# Mutating a nanobody against a YlbF family regulator

The target was a YlbF family regulator from Oscillospiraceae, possibly a single domain of that protein. The site in question was mostly helical, with aromatic and aliphatic side chains lying among polar and charged ones.

Target sequence: MADLMEMAKQLGKELQKDERYLAFQKATLDNDNDTELQTLIADFNQKRLDLSNAEDSGEEDTDRLAALNDSVQETYSKIMSRQSMIDYQAARARFEQLLDGINRVIAMSAAGQDPDSYDPNAIAGGCSGNCSGCAGCC

Starting nanobody (113 residues): DVQLVESGGGLVQPGGSLRLSCAASESIFGLNSMAWYRQGPGEQRELVAVISIFGRTTYADSVKGRFTISRDNAKNMVYLLMSNLRPEDTAVYYCNRLLGIPWGQGTQVTVSS

Backbone model:
């Protein structure tokens, strides 16, 4: 009988050699080294905090709240349009897809289903993305 | 919806140390840069420290050399080790994903003699 923990450790070692892991690691470093991007992120965080503080204090000026929200959204759009952020998000998504696939095979097996029936192109269990924060939903 | 729970705050004398903890309810924590923020009395919140998923850290100038951010991805935990604390560090401390919107309740740190 195979040692399940040893297999899990081997999976971890193989994950660290996978091109998707390495690409995500490189994209994270490139993202961190993009100083203009980091300035935008700092600006976004400050504007997000300004909005949160206004909401927490019961700000009644709806035009000011709308302006703060617009400013947050504008800065977010600038962040997401930078090439280093685009590359980071793509690399992260590819690696997340790998991890989600592994987790789904494990979940299928734990539920008594055949792990060989896993289809990476299928929508997981009929979930359309509506089931935020719910493990095994739909 | 990710829930973030800050803990470890308290009353400490100047020069003292505290270690703050941040726990996430979901594994999404492990693939994100995480940050600590603080909001002092009558002040706006400010970014204190950032840690990437692979461990690279950055700090606000006001805390550099005194605070250390770290993470344990297996436990979905982020920590902020605060040393040589000053009265100016008195604040509610919050953790979040670097681009995350929802805030937790935070944990109060009070530095006073």
């Amino acid at each position: 009988m195979a040692d399940l923990m040893e297999m899990a450790k081997q999976l971890g070692k193989e994950l660290q050699k996978d091109e998707r892991y390495l690409a995500f690691q490189k994209a994270t470093l490139d993202n961190d080294n993009d100083t203009e991007l980091q300035t935008l992120i700092a600006d976004f965080n400050q504007k997000r905090l300004d909005l949160s503080n206004a909401e927490d204090s019961g700000e009644e000026d709806t035009d000011r709240l709308a302006a703060l929200n617009d400013s947050v959204q504008e800065t977010y759009s600038k962040i997401m349009s930078r090439q280093s952020m685009i590359d980071y998000q793509a690399a992260r998504a590819r690696f997340e897809q790998l991890l989600d696939g592994i987790n789904r095979v494990i979940a299928m097996s734990a539920a008594g289903q055949d792990p060989d029936s896993y289809d990476p192109n299928a929508i997981a269990g009929g979930c359309s993305g509506n089931c935020s924060g719910c493990a095994g939903c739909c | 919806d990710v829930q973030l729970v800050e803990s470890g705050g308290g009353l400490v004398q100047p020069g003292g140390s505290l270690r703050l903890s941040c726990a996430a309810s979901e594994s999404i924590f492990g693939l994100n840069s995480m940050a600590w923020y603080r909001q002092g009395p009558g002040e706006q919140r400010e970014l204190v420290a950032v840690i990437s998923i692979f461990g690279r850290t950055t700090y606000a100038d006001s805390v550099k050399g005194r605070f250390t951010i770290s993470r344990d991805n297996a436990k979905n935990m982020v920590y902020l080790l605060m040393s040589n604390l000053r009265p100016e560090d008195t604040a509610v401390y919050y953790c979040n994903r670097l681009l995350g919107i929802p805030w937790g309740q935070g944990t109060q740190v009070t530095v006073s003699s």

Residues are numbered sequentially along each chain, without an antibody numbering scheme. All structures and binding effects described here were computed, and none was measured. The starting nanobody could not be placed reliably on the target. Each variant was built on the best design so far and compared with it.

## L99F

L99F, in CDR3, ranked worse than the start. Neither the leucine nor the bulkier phenylalanine gave a trustworthy binding mode, so no contact could be blamed. The start was retained.

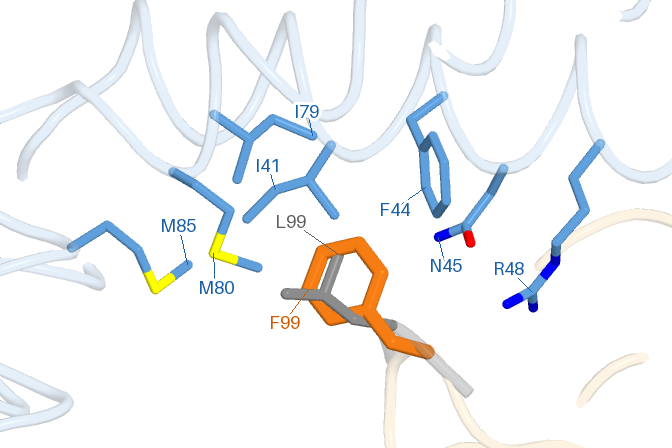
L99F near target I41, F44 and I79, with the old side chain gray, the new one orange and target residues blue. These views use one predicted model apiece and draw its polar contacts as dashes; the description keeps to bonds found in a majority of the models.

## S52D/F54N/L98S

S52D/F54N/L98S also scored below the start. It put a charge into CDR2 and replaced hydrophobic side chains in CDR2 and CDR3 with polar ones. The placement remained uncertain, leaving the loss unexplained, and the mutations were dropped.

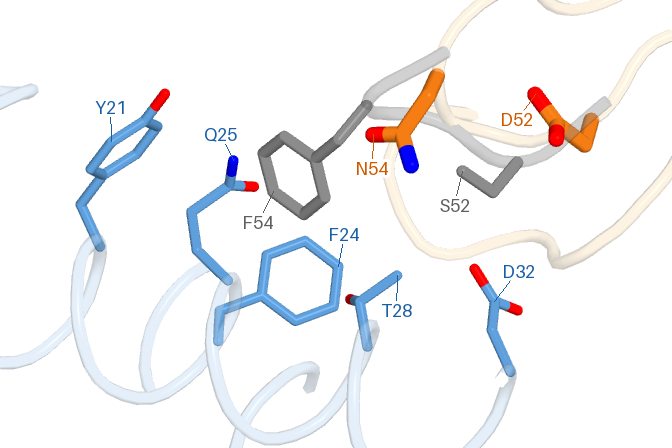
F54N and S52D with target Y21, F24, Q25, T28 and D32.

## G30I/L99F

G30I/L99F was predicted to weaken binding. Pairing the CDR3 phenylalanine with a branched side chain in CDR1 still produced no dependable complex to interpret, and the start stayed in place.

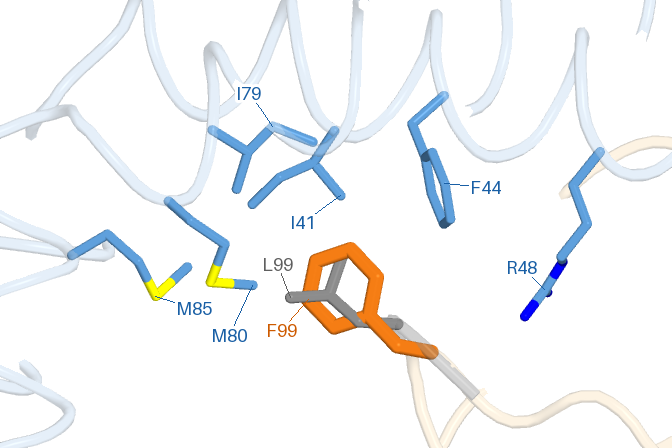
L99F with target I41, F44, R48 and I79.

## S27R/N32R

S27R/N32R, both in CDR1, scored above the start and became the best design so far. The nanobody now had an interpretable pose. Its R32 formed a salt bridge with target E96 and lay against target R92, despite their like charges, while its R27 made no lasting contact. The salt bridge plausibly helped anchor the loop, although neither mutation was tested alone.

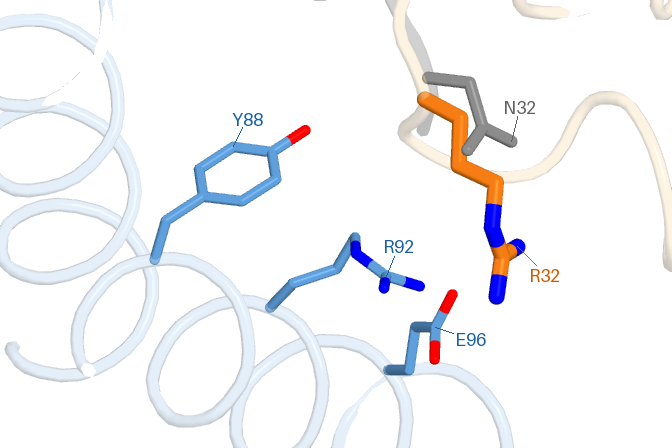
N32R beside target Y88, R92 and E96.

## G30I/N96S/P102A

G30I/N96S/P102A ranked better again, and all three were carried forward. In CDR3, neither N96 nor P102 had held a steady contact, whereas S96 and the backbone of A102 both hydrogen-bonded to target R48. In CDR1, G30 had grazed target R92 and E96, and I30 grazed only E96. The new bonds seemed the likeliest source of the gain, since arginine can donate to several nearby oxygens, but the three contributions could not be separated.

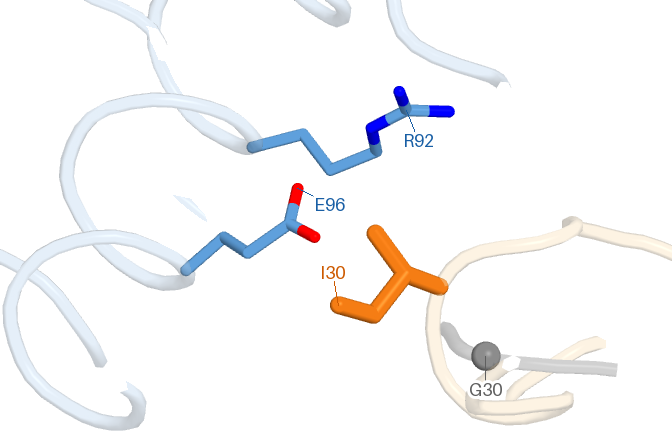
G30I next to target R92 and E96.

## R27Y/I30E

R27Y/I30E scored below the best design so far and was discarded. Y27 brushed target N103, where the arginine had made no steady contact. E30 kept the light contact with target E96 and added one with R92, and nanobody F29 settled against target L99. These added contacts did not account for the decline.

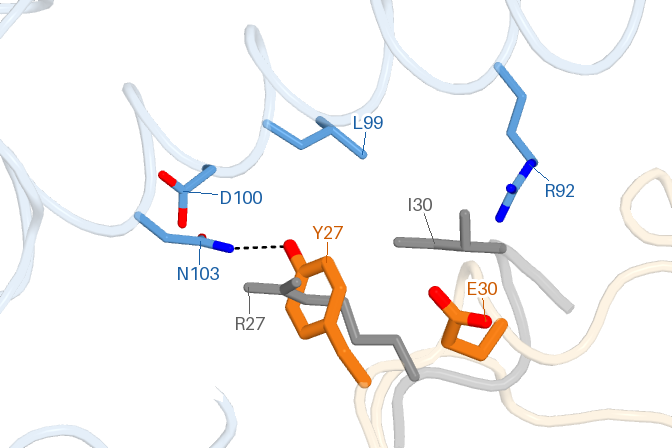
I30E and R27Y with target R92, L99, D100 and N103, the old binder overlaid on the new pose.

## I30T/I101V

I30T/I101V ranked about level and was not kept. T30 skimmed target E96 as the isoleucine had. In CDR3, the shorter V101 remained at the edge of target F44 and R48 but no longer reached Q73. Framework Q39 gained a hydrogen bond to target N53. Neither isoleucine side chain appeared to carry much of the interface.

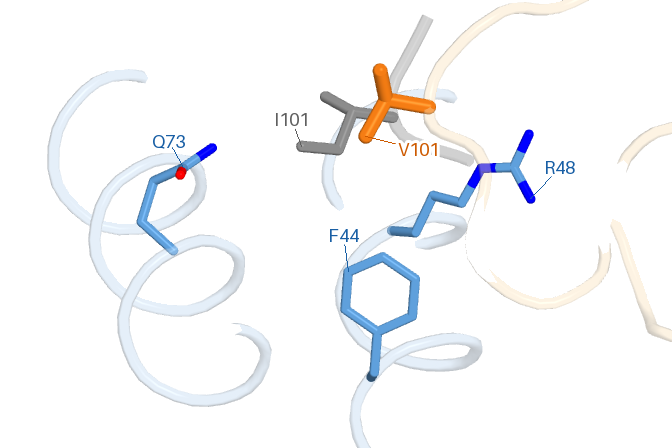
I101V near target F44, R48 and Q73.

## L99P

L99P ranked far worse and was rejected. Nanobody L99 had nestled against target I41, F44 and I79, and with proline the complex could no longer be modelled with confidence. Proline lacks leucine's reach and restricts the backbone, so it probably gave up this hydrophobic patch and may have distorted CDR3.

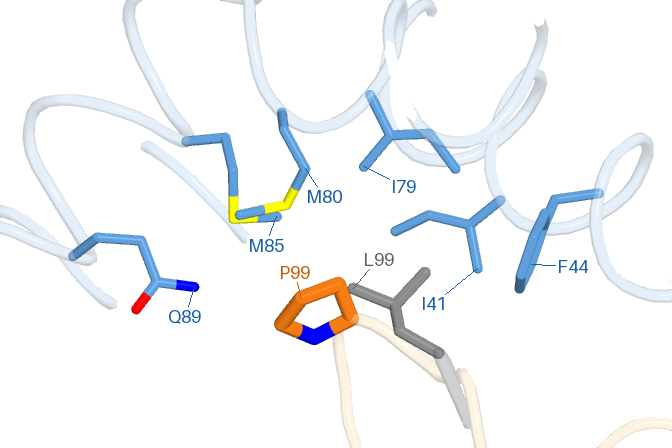
L99P with target I41, F44, I79 and M80.

## R27S/L99N

With R27S/L99N, binding was predicted to weaken greatly, and the variant was set aside. The reliable pose vanished again. R27 had had no steady partner, so suspicion fell on L99N, though it was not isolated. Asparagine is close to leucine in size, but its polar amide would suit target I41, F44 and I79 poorly.

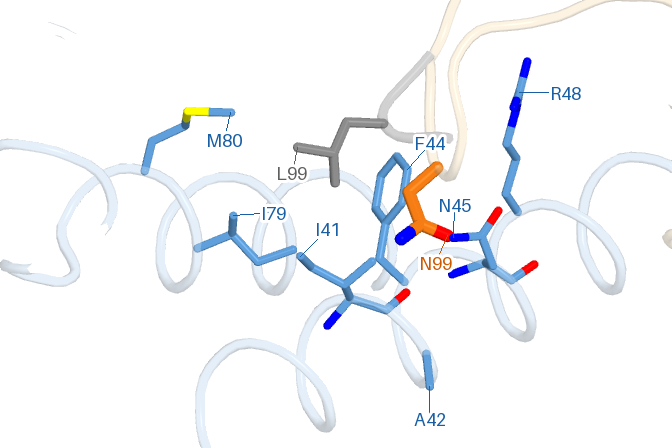
L99N with target I41, F44 and I79, the variant overlaid on the earlier design's pose.

## E26D/I30Y

E26D/I30Y left the ranking essentially unchanged and was not adopted. Neither acid at nanobody position 26 engaged the target. Y30 leaned on target L99 instead of grazing E96, and CDR2 I53 came to rest against target Y88. The extra packing brought no net benefit.

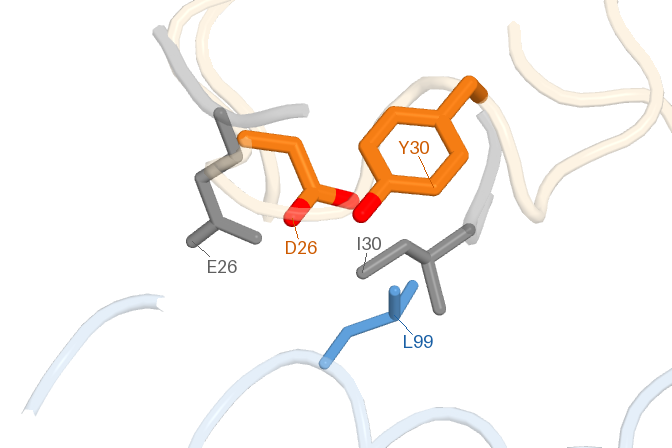
I30Y and E26D with target L99, the old binder overlaid on the new pose.

## E26Q/F29Y/S96R

E26Q/F29Y/S96R scored below the best design so far and was dropped. The two CDR1 positions had no steady contacts before or after. Nanobody R96 exchanged the serine's bond to target R48 for one to N45, bringing its positive charge close to R48. The backbone bonds from nanobody L98 to target N45 and from A102 to R48 disappeared, as did the packing of framework W103 against R48. Crowding and repulsion there were a reasonable explanation.

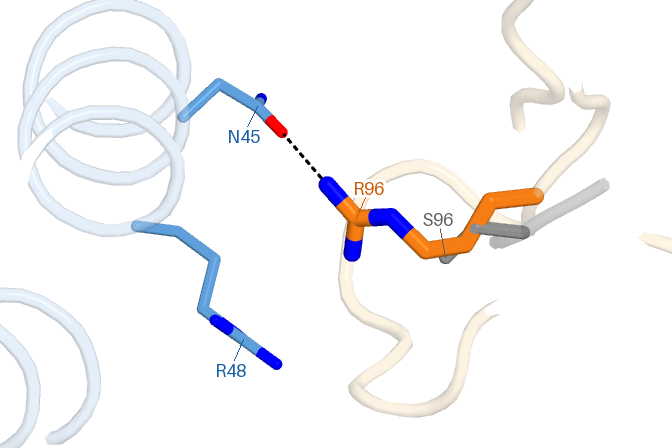
S96R beside target N45 and R48.

## E26Y/I30E

E26Y/I30E scored on a par with the best design so far, which stayed unchanged. Position 26 again found no partner, and E30 touched target E96 as lightly as I30 had. With glutamate tolerated here, the earlier decline with R27Y/I30E may have owed more to R27Y.

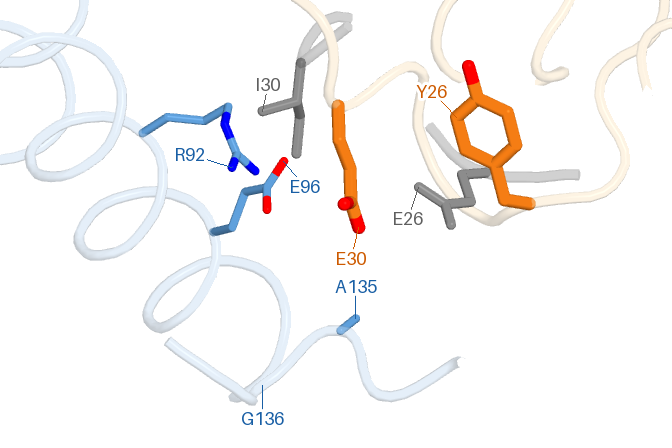
I30E and E26Y with target R92, E96, A135 and G136.

## S96Q

S96Q ranked worse and was not retained. Glutamine made no steady contact in place of the serine's hydrogen bond to target R48, and the A102 backbone bond to R48 went too. New contacts from nanobody Q39 to target N53 and from I53 to target Y88 did not compensate. This single mutation suggested that a small hydroxyl fitted beside R48 better than a longer amide.

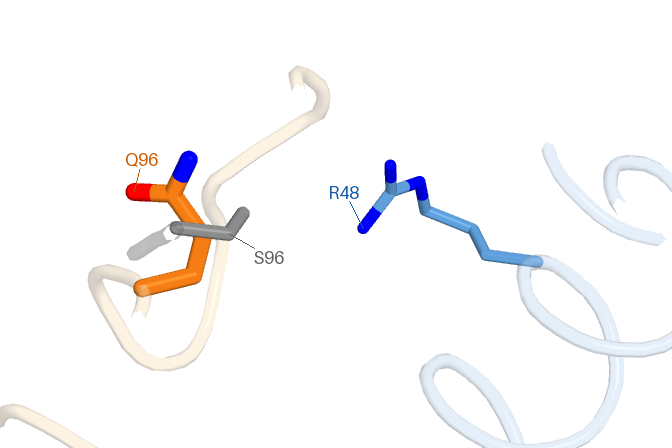
S96Q next to target R48.

## F29L/I53P

F29L/I53P was predicted to strengthen binding and became the best design so far. Neither residue at CDR1 position 29 held a steady contact, and P53 lay against target F24 just as I53 had. The contacts therefore did not explain the gain. Proline may have stiffened CDR2 while still offering a nonpolar face to the aromatic ring, but F29L could equally have contributed.

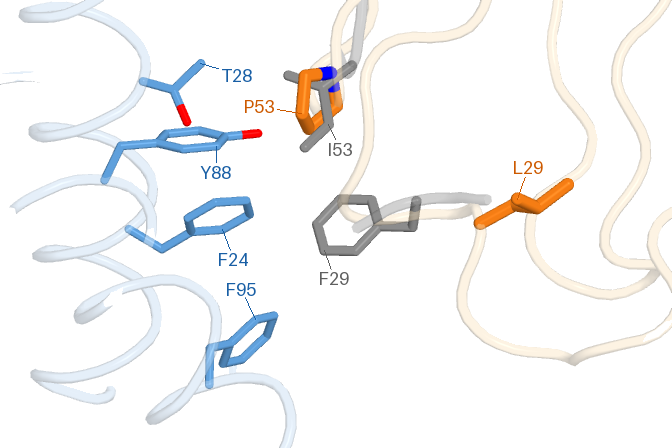
I53P and F29L with target F24, T28, Y88 and F95.

## R56Q/S96V/L98R

R56Q/S96V/L98R scored far below the best design so far and was discarded. In CDR2, Q56 lost the arginine's packing and salt bridge with target D32. V96, lacking a hydroxyl, lost the bond to target R48. Nanobody L98 had rested on target I41 and bonded through its backbone to N45, whereas R98 bonded to target Q38 instead.

The pose shifted, separating framework Y37 from target N45 and L49, and framework Q44 from target N53. With several anchors removed together, no single mutation could be held responsible.

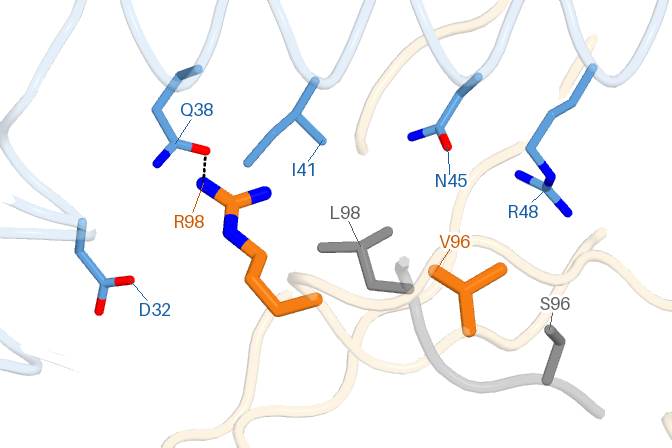
L98R and S96V with target D32, Q38, I41, N45 and R48.

## S52G

S52G ranked better and was carried forward. Neither serine nor glycine at this CDR2 position contacted the target steadily, but framework Q39 gained a hydrogen bond to target N53, and W103 now lay against target S52. The effect was presumably indirect, perhaps through backbone freedom that let the nanobody seat differently. The Q39 bond had also appeared in variants that brought no gain, so it was unlikely to be the whole explanation.

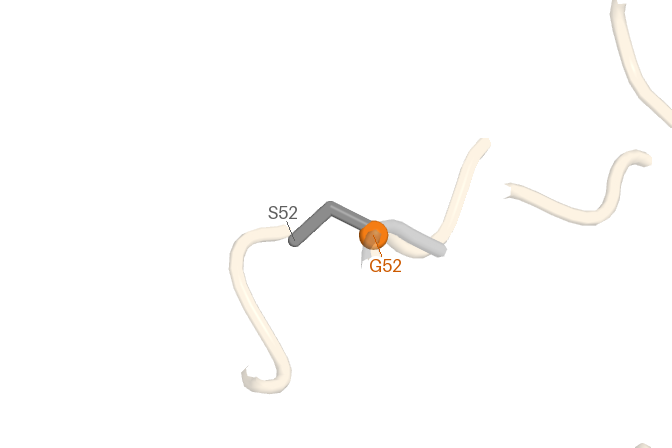
S52G, with no target residue close enough to be drawn.

## I30K/F54Y

I30K/F54Y scored below the best design so far and was dropped. Where I30 had only brushed target L99, K30 pressed against it and formed a salt bridge with target D100. In CDR2, F54 had lain against target Y21, F24, Q25 and T28. Y54 added hydrogen bonds to the backbone of Y21 and Q25 but lost T28, and the nanobody's I101 backbone lost its bond to target R48. The new polar contacts may have come at the cost of fit, though neither mutation was isolated.

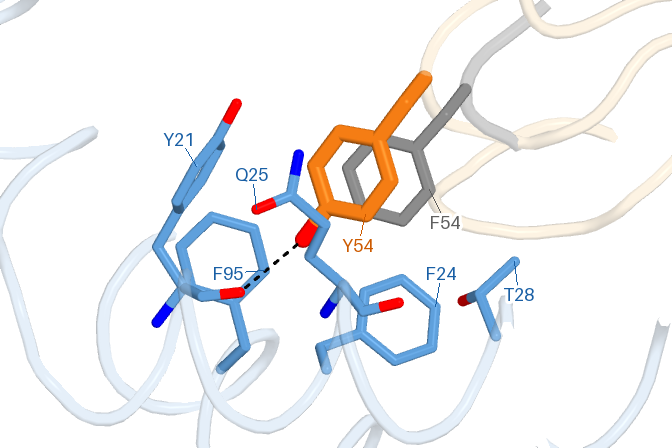
F54Y among target Y21, F24, Q25 and T28.

## The final design

The best design overall was the S52G variant, carrying S27R/F29L/G30I/N32R/S52G/I53P/N96S/P102A relative to the start. It ranked far better than the start, with a predicted interface of moderate confidence.

Final sequence: DVQLVESGGGLVQPGGSLRLSCAASERILILRSMAWYRQGPGEQRELVAVIGPFGRTTYADSVKGRFTISRDNAKNMVYLLMSNLRPEDTAVYYCSRLLGIAWGQGTQVTVSS

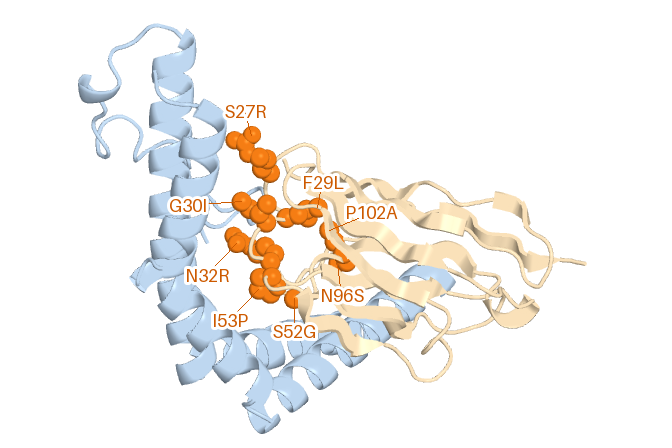
The final complex, with the target pale blue, the binder pale orange and side chains that differ from the start as orange spheres.

## What this target wants from a binder

The predictions favored a CDR3 that combined hydrophobic packing with hydrogen bonds. Nanobody L99 covered target I41, F44 and I79, and L98 added packing against I41. Target R48 was met by the small hydroxyl of S96 and the backbone of G100, I101 and A102.

The other loops supplied nonpolar surfaces flanked by arginines. Nanobody L31 lay against target F24, R92, F95 and E96, P53 against F24 and T28, and F54 against Y21, F24, Q25 and T28. Nanobody R32 paired with target E96, and R56 with target D32. Glycine was preferred over serine at nanobody position 52, away from direct contact.

The framework also took part, although it was never mutated. Its Y37, R45 and W103 gathered around target L49, its Q39 and Q44 met target N53, and its R45 formed a salt bridge with target D56.

The predictions argued against replacing nanobody L99 with proline and, less directly, with a polar or aromatic residue. They also disfavored longer or nonpolar side chains at position 96, and variants that gave up bonds to target R48 for contacts elsewhere. Nanobody positions 26 and 30 tolerated varied chemistry, but added contacts at position 30 did not by themselves mark a better design.